# Mutating a minibinder against a Nocardia nova NIPSNAP protein

The starting design is a 76-residue helical minibinder that lays its second and third helices against a NIPSNAP domain-containing protein from Nocardia nova. All structures and effects on binding described here come from computational prediction, not from laboratory measurement.

Target sequence: MTNPIRGPGLRRLHANPHAATSVRRPAPYPAVAAIDRDRTMSDRRQYEIRRYRATPGQMGALLQRFRTHTAAILDRHMIRSVGYWVEHDDPDVLVYLVVHDGDPATNWSGFYADRDWIRAKEESEKAAGCALTTEVRTTMLSPVTGLPPFDSV

Starting binder: QNRRAVLTARERREIAQFIRRVRRDARRGQVSAADRRRLKELAQYAENLLEQSNSETVAKYFRALMQLQDEIQAQQ

Structure prediction before any mutation:
Amino acid sequence: MTNPIRGPGLRRLHANPHAATSVRRPAPYPAVAAIDRDRTMSDRRQYEIRRYRATPGQMGALLQRFRTHTAAILDRHMIRSVGYWVEHDDPDVLVYLVVHDGDPATNWSGFYADRDWIRAKEESEKAAGCALTTEVRTTMLSPVTGLPPFDSV
Amino acid sequence: QNRRAVLTARERREIAQFIRRVRRDARRGQVSAADRRRLKELAQYAENLLEQSNSETVAKYFRALMQLQDEIQAQQ
Repeated sequence: MTNPIRGPGLRRLHANPHAATSVRRPAPYPAVAAIDRDRTMSDRRQYEIRRYRATPGQMGALLQRFRTHTAAILDRHMIRSVGYWVEHDDPDVLVYLVVHDGDPATNWSGFYADRDWIRAKEESEKAAGCALTTEVRTTMLSPVTGLPPFDSV
Repeated sequence: QNRRAVLTARERREIAQFIRRVRRDARRGQVSAADRRRLKELAQYAENLLEQSNSETVAKYFRALMQLQDEIQAQQ
């Protein structure tokens, strides 16, 4: 199994890095009932944008913790990575999008209690001499219908 | 550990009282927009504390706040 793409360097480009192989590309004009049924099934997933402000000087360590620990731990708690970016105008701000399989409260409770996460956080902070982030902000998102879905384009 | 990585006893009491009141209002379909905003603010605050420490107490309150958000959303 190859590592997932960890590229905040992907911008507006329509890269096809195996991000989506499913029926994420609906027909340009909707078929009557079949498309509505498929969209209704997918409308139950909740997406979440997470915006992390890295401690100055620590974005490299933060990204490395994601690459080596955090992304995999998120995934096993049903918090699946969609993409990672650094803000153009603020190199201390990491933005990433996830999708929840199941209940976000349950998923986050499991993640924050995960011993591998607790250890990874403690070890990285000891090595850096500080917390790697100073702020996290999140926004829960529901999909909308009738607009192109986020998938590899 | 940073000096602000925990919830004070006052904060815990206030959060617990807030959760209890808002959950009661949610069962009646009567959660105000102001309370929804405050709920989101409290969940963000708790999560920021979790990013600064591994406090089980903070994790407990964060979970309760997130669950309440999910309950309210499910009623919409």

Binder helix 2 runs along a target strand, where its Gln44 and Asn48 hydrogen-bond to the backbone, while its Glu47 forms a salt bridge with target Arg50. Binder helix 3 covers the target helix carrying Ala105, Trp108, Ser109 and Tyr112. Each mutant is built from and compared with the parent sequence, meaning the best design so far.

## 1. E47Q and F62Y

Binder Glu47 pairs with target Arg50 and hydrogen-bonds to Tyr112, while binder Phe62 rests on target Trp108 and Tyr112. The binder bearing E47Q and F62Y is predicted to engage the target less tightly than the parent sequence does. No reliable placement emerges, but neutralizing the salt bridge is a plausible cause.

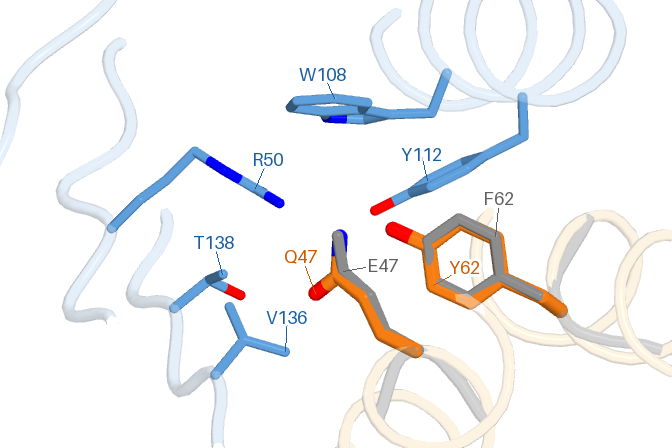
E47Q and F62Y overlaid on the parent's pose near target Arg50, Trp108 and Tyr112, with old side chains gray, new ones orange and target residues blue. In every panel, a dashed line is a polar contact in that particular model; the text goes by what most predictions agree on, which may be fewer bonds.

## 2. E47K and N54D

Binder Glu47 faces target Arg50, and binder loop residue Asn54 contacts target Ile118 and Glu122. Swap in E47K and N54D and the design ends up a much weaker binder in the prediction. Its pose is uncertain, though both mutations could put like charges together.

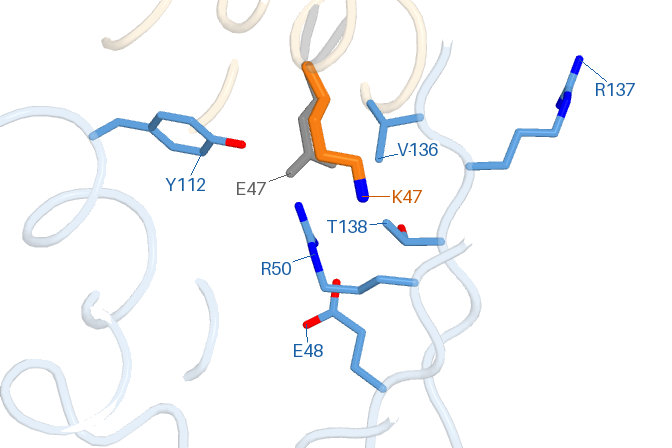
E47K overlaid on the parent's pose near target Glu48, Arg50 and Tyr112.

## 3. E47F and F62W

Binder Glu47 and Phe62 both lean on target Tyr112. If E47F and F62W are applied, binding is expected to fall sharply. The complex cannot be modelled with confidence; the larger rings may crowd Tyr112, and phenylalanine cannot replace the salt bridge.

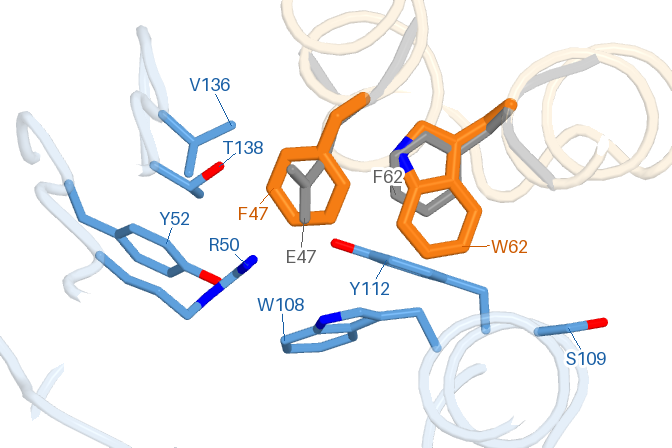
E47F and F62W overlaid on the parent's pose near target Arg50, Trp108 and Tyr112.

## 4. K40L, F62Q, M66D and D70Q

Binder Lys40 grazes target Thr138 and Thr139, binder Phe62 covers target Trp108, and binder Met66 and Asp70 meet target Ala105. This mutant is predicted to engage far less tightly than the parent sequence. It has no dependable pose, but making Phe62 and Met66 polar probably strips helix 3 of hydrophobic packing.

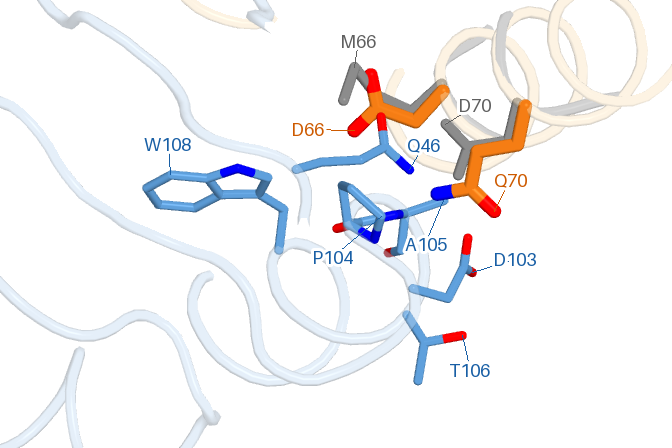
M66D and D70Q overlaid on the parent's pose near target Asp103, Pro104 and Ala105.

## 5. N48R and R63P

Binder Asn48 hydrogen-bonds to the backbone of target Val136, and binder Arg63 lies against target Ser109. Swap in N48R and R63P and predicted binding ends up much weaker. The new contacts are unclear. Proline may disrupt helix 3, and arginine may be too long to keep the backbone bond.

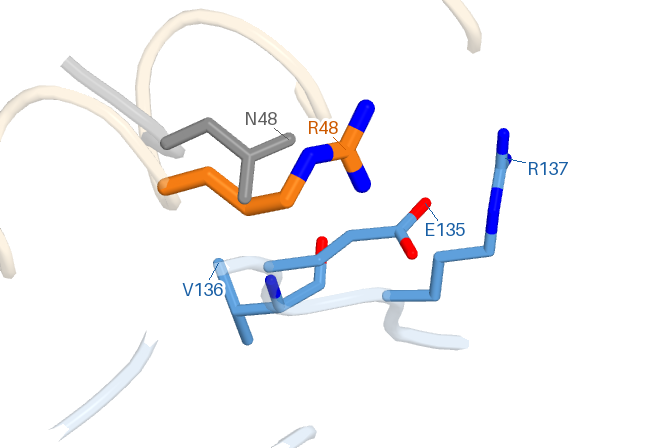
N48R overlaid on the parent's pose near target Glu135, Val136 and Arg137.

## 6. Q44Y, Q52I, F62W and Q73N

Binder Gln44 hydrogen-bonds to target Thr138, Gln52 brushes target Lys121, Phe62 sits on target Trp108 and Tyr112, and Gln73 has no lasting partner. With all four mutations applied, computed binding drops steeply. No trustworthy pose results, so crowding by tyrosine or tryptophan is only a guess.

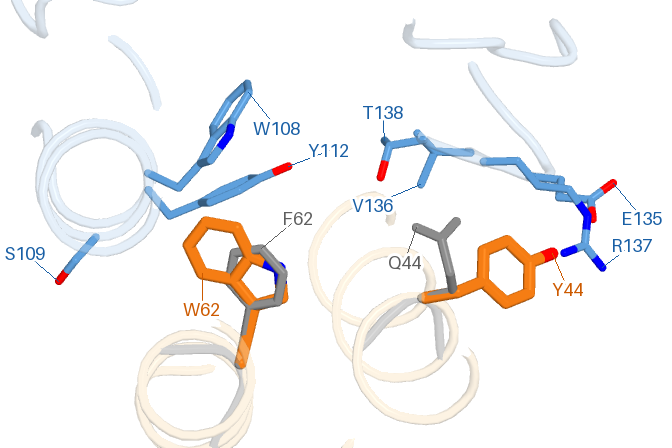
Q44Y and F62W overlaid on the parent's pose near target Trp108, Tyr112 and Thr138.

## 7. L50F and Q52F

Binder Leu50 presses on target Tyr112, while binder Gln52 skims target Lys121 and Thr133. The binder bearing L50F and Q52F is predicted to hold far less tightly than the parent sequence. Its placement is unresolved; the rigid rings may not fit between helix 2 and the target.

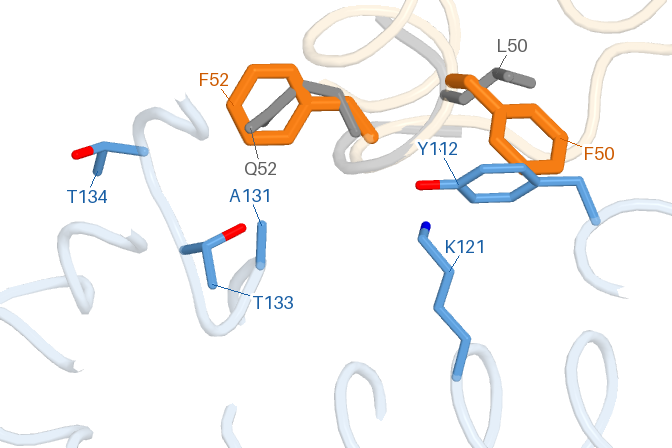
L50F and Q52F overlaid on the parent's pose near target Tyr112, Lys121 and Thr133.

## 8. E47N and R63M

Binder Glu47 bridges to target Arg50, and binder Arg63 touches target Ser109. Swap in E47N and R63M and the modelled binder ends up much weaker. The geometry is uncertain, but a short, neutral asparagine is presumably a poor partner for Arg50.

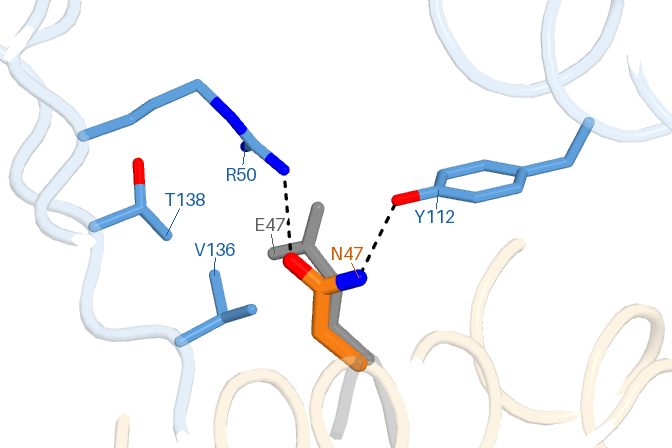
E47N with target Arg50, Tyr112 and Val136.

## 9. S53A and D70M

Binder Ser53 lightly touches target Lys121. Binder Asp70 hydrogen-bonds to the backbone of target Ala105 but lies near the similarly charged Asp103. If S53A and D70M are applied, predicted binding rises sharply, and this mutant becomes the parent sequence.

Met70 settles against target Pro104 and Met140, while Ala53 stays marginal. The gain likely comes from trading charge repulsion for hydrophobic packing, although neither mutation is tested alone.

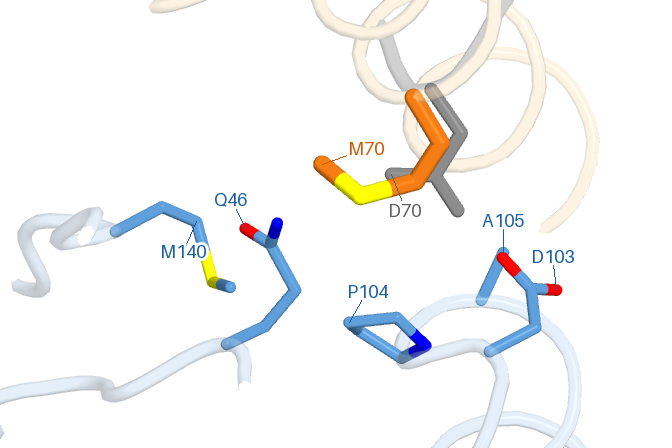
D70M with target Asp103, Pro104 and Met140.

## 10. A43R, Q44D, E51N and Q52R

In the new parent, binder Ala43 has no stable partner. Binder Gln44 hydrogen-bonds to target Thr138, Glu51 to target Tyr52 and Tyr112, and Gln52 to target Lys121 and Thr133. The mutant is predicted to engage more tightly and becomes the parent sequence.

Arg43 forms a salt bridge with target Glu48, despite nearing Arg50. Asp44 keeps the Thr138 bonds, Asn51 keeps Tyr112 but releases Tyr52, and Arg52 makes only glancing contact. Better charge matching may explain the gain, since Asp44 also lies against target Arg137.

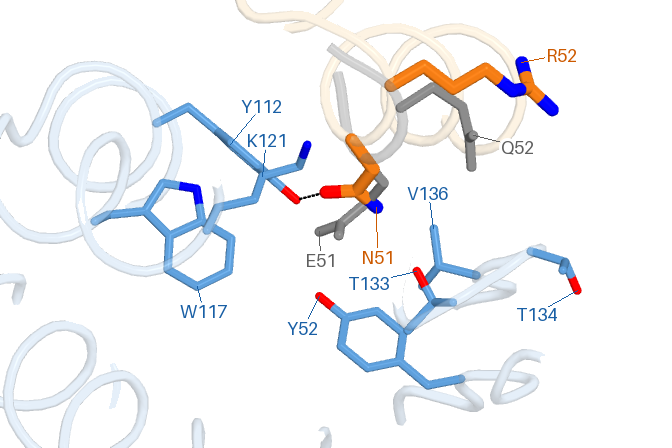
E51N and Q52R with target Tyr52, Tyr112 and Lys121.

## 11. D44N, E47D, N54S and R63L

Binder Asp44 contacts target Arg137 and Thr138, Glu47 pairs with target Arg50, Asn54 meets target Tyr112 and Ile118, and Arg63 hydrogen-bonds to target Thr106 and Ser109. Swap in these four mutations and the binder is expected to end up much weaker.

Asp47 still reaches Arg50 but sits near target Glu48, which loses its bridge to binder Arg43. Leu63 gives up the hydrogen bonds, Asn44 loses the bond to the Thr138 side chain, and Ser54 hardly reaches the target. These polar losses probably add up.

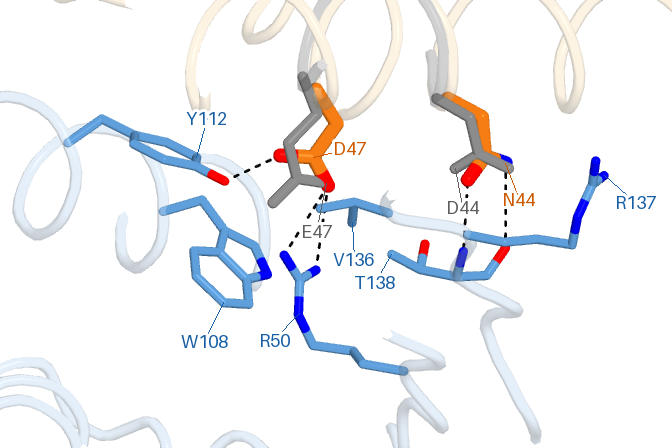
E47D and D44N with target Arg50, Arg137 and Thr138.

## 12. F62L and M70Q

Binder Phe62 spans target Trp108 and Tyr112, and binder Met70 covers target Pro104 and Met140. If F62L and M70Q are applied, computed binding goes down. Leu62 reaches only Tyr112, while Gln70 hydrogen-bonds to target Gln46 but leaves Met140. The new bond apparently cannot repay the lost nonpolar contact.

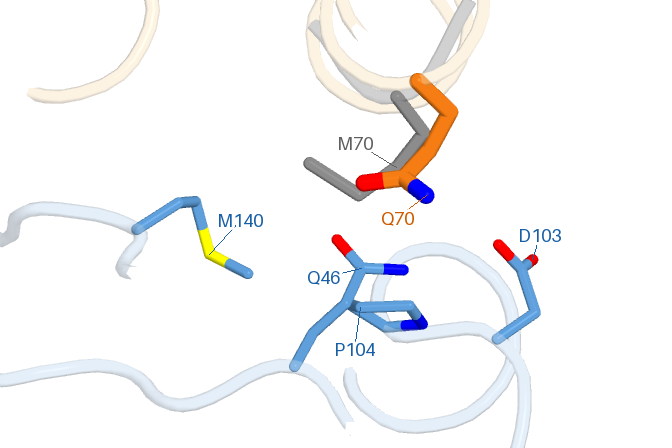
M70Q with target Gln46, Pro104 and Met140.

## 13. N48S and R63K

Binder Asn48 hydrogen-bonds to the backbone of target Val136, and binder Arg63 to target Thr106 and Ser109. The binder bearing N48S and R63K is predicted to engage about as tightly as the parent sequence, which is retained. Ser48 preserves the backbone bond. Lys63 loses the hydrogen bonds but still rests on Ser109, suggesting that a long, basic side chain suffices.

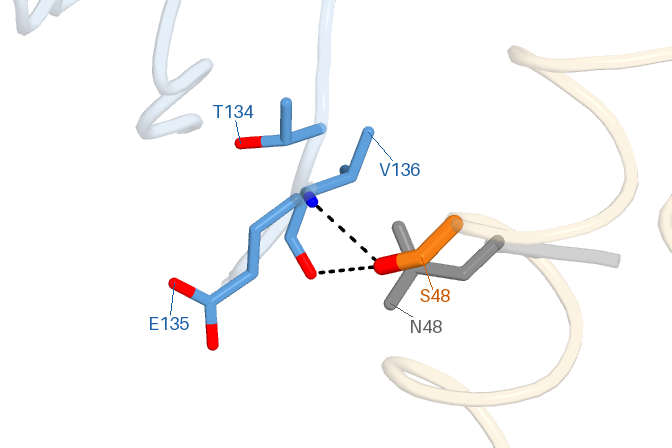
N48S with target Thr134, Glu135 and Val136.

## 14. N54S and F62H

Binder Asn54 touches target Ile118 and the Tyr112 backbone, while binder Phe62 lies on target Trp108 and Tyr112. Swap in N54S and F62H and the design ends up a stronger predicted binder, becoming the parent sequence.

Ser54 keeps only Ile118, and His62 only Trp108. Binder Glu47 and Asn48 gain packing on target Thr138 and Val136, respectively, while binder Arg43 loses its salt bridge. The mutated residues' own contacts do not explain the gain; helix 2 may simply seat better.

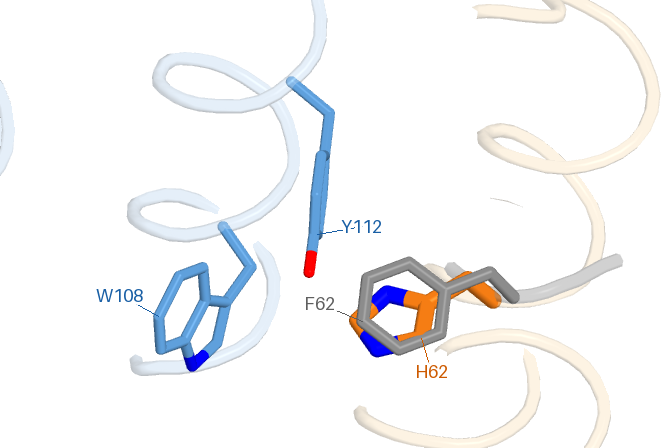
F62H with target Trp108 and Tyr112.

## 15. E47D and A53S

Binder Glu47 bridges to target Arg50 and lies along Tyr112, Val136 and Thr138, while binder Ala53 grazes target Lys121. If E47D and A53S are applied, binding is expected to decline. Ser53 stays peripheral, and Asp47 keeps the salt bridge and Tyr112 hydrogen bond but loses the packing. Glutamate's length therefore seems to matter alongside its charge.

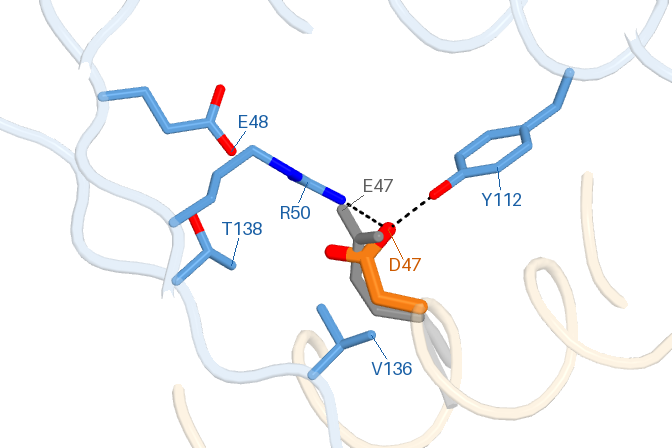
E47D with target Arg50, Tyr112, Val136 and Thr138.

## 16. R43E and R63W

Binder Arg43 now only skims target Thr138 to Met140, while binder Arg63 hydrogen-bonds to target Thr106 and Ser109. The binder bearing R43E and R63W is predicted to engage less tightly than the parent sequence. It shifts position, with Glu43 finding no regular partner and Trp63 touching only target Ala105. Losing either arginine could be responsible.

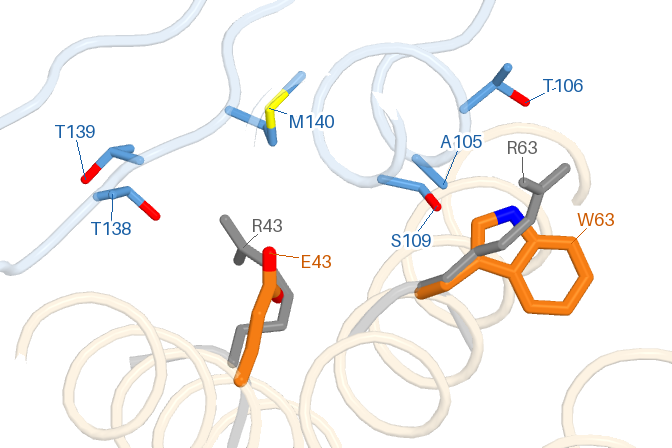
R63W and R43E with target Ala105, Ser109 and Thr138.

## 17. E47R and Q67F

Binder Glu47 pairs with target Arg50 but also lies near target Glu48, and binder Gln67 just reaches target Ala105. Swap in E47R and Q67F and the modelled binder ends up much weaker. Arg47 bridges to Glu48 but brings positive charge beside Arg50, while Phe67 adds little. Complementing Arg50 appears to matter more than complementing Glu48.

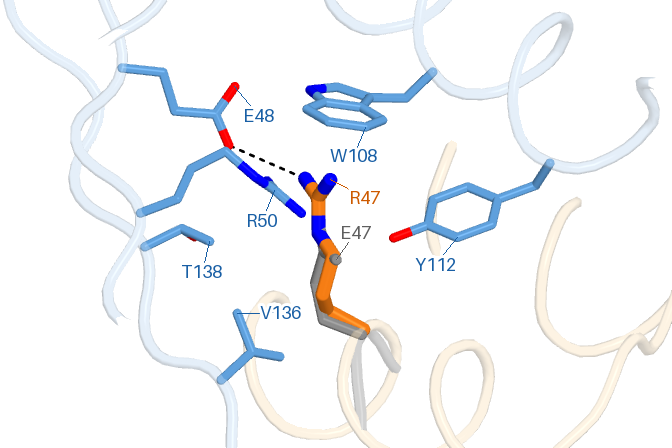
E47R with target Glu48, Arg50 and Tyr112.

## 18. R43S and Q76L

Binder Arg43 brushes the target strand around Thr139, and the binder's terminal Gln76 makes no consistent contact. If R43S and Q76L are applied, predicted binding goes down. Neither new residue holds the target, and the binder moves, losing contacts from its Lys40 and Asp44 to that strand. Arg43 may help position helix 2 indirectly.

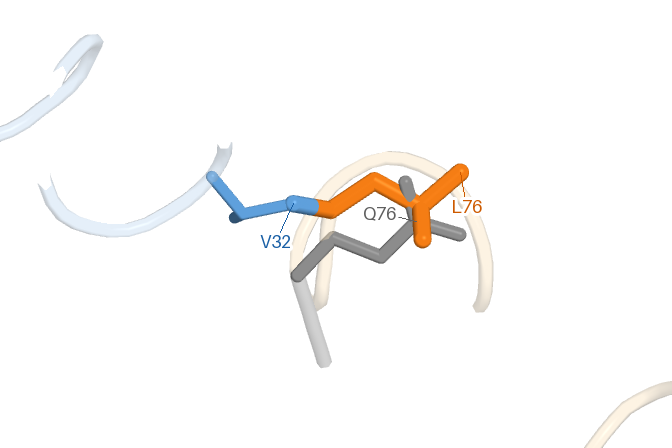
Q76L near target Val32, with the parent overlaid on the mutant's pose.

## 19. R43S and N51Q

Binder Arg43 lies loosely by target Thr139, and binder Asn51 contacts target Lys121, Thr133 and Val136. The binder bearing R43S and N51Q is predicted to engage less tightly than the parent sequence. Gln51 exchanges Thr133 for hydrogen bonds to target Tyr52 and Tyr112, but binder Lys40 and Asp44 again lose strand contacts. The repetition points toward R43S without isolating it.

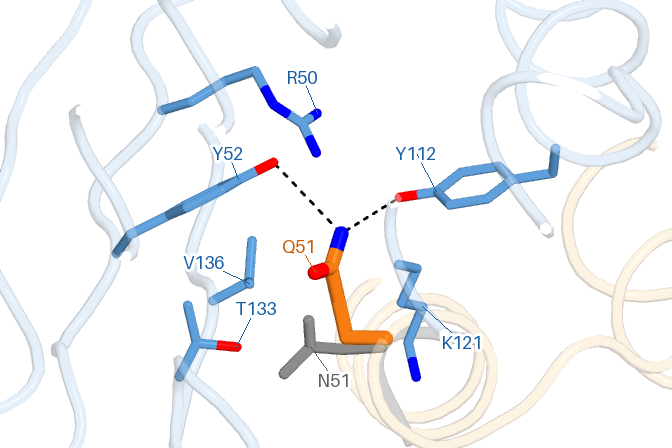
N51Q with target Tyr52, Tyr112 and Thr133.

## The best design and what the target wants

Mutant 14 is the best design, with much stronger predicted binding than the start. It carries A43R, Q44D, E51N, Q52R, S53A, N54S, F62H and D70M.

Final binder: QNRRAVLTARERREIAQFIRRVRRDARRGQVSAADRRRLKELRDYAENLLNRASSETVAKYHRALMQLQMEIQAQQ

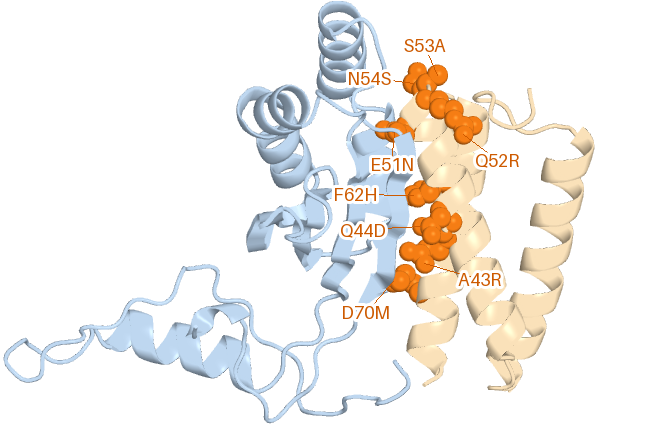
The final complex, with the target pale blue, the binder pale orange and side chains that differ from the start as orange spheres.

Because the mutations come in groups, preferences at single positions are inferences. On binder helix 2, the predictions favor glutamate at 47, which pairs with target Arg50 and is long enough to lie against Tyr112 and Val136. Short polar side chains suit the target strand: aspartate at binder position 44 pairs with target Arg137 and bonds to the Thr138 backbone, and asparagine or serine at 48 bonds to the backbone of target Val136. Binder Lys40, Leu50 and Asn51 extend this face, and Arg43 seems worth keeping despite its faint contacts.

On binder helix 3, the predictions favor methionines at 66 and 70 over target Pro104 and Met140, a compact ring such as histidine at 62 against target Trp108, and arginine or lysine at 63 beside target Ser109. They disfavor designs that shorten, neutralize or reverse the charge of binder Glu47, place an acid near target Asp103, put proline in helix 3, or add bulkier aromatic side chains at binder positions 44, 50 and 62.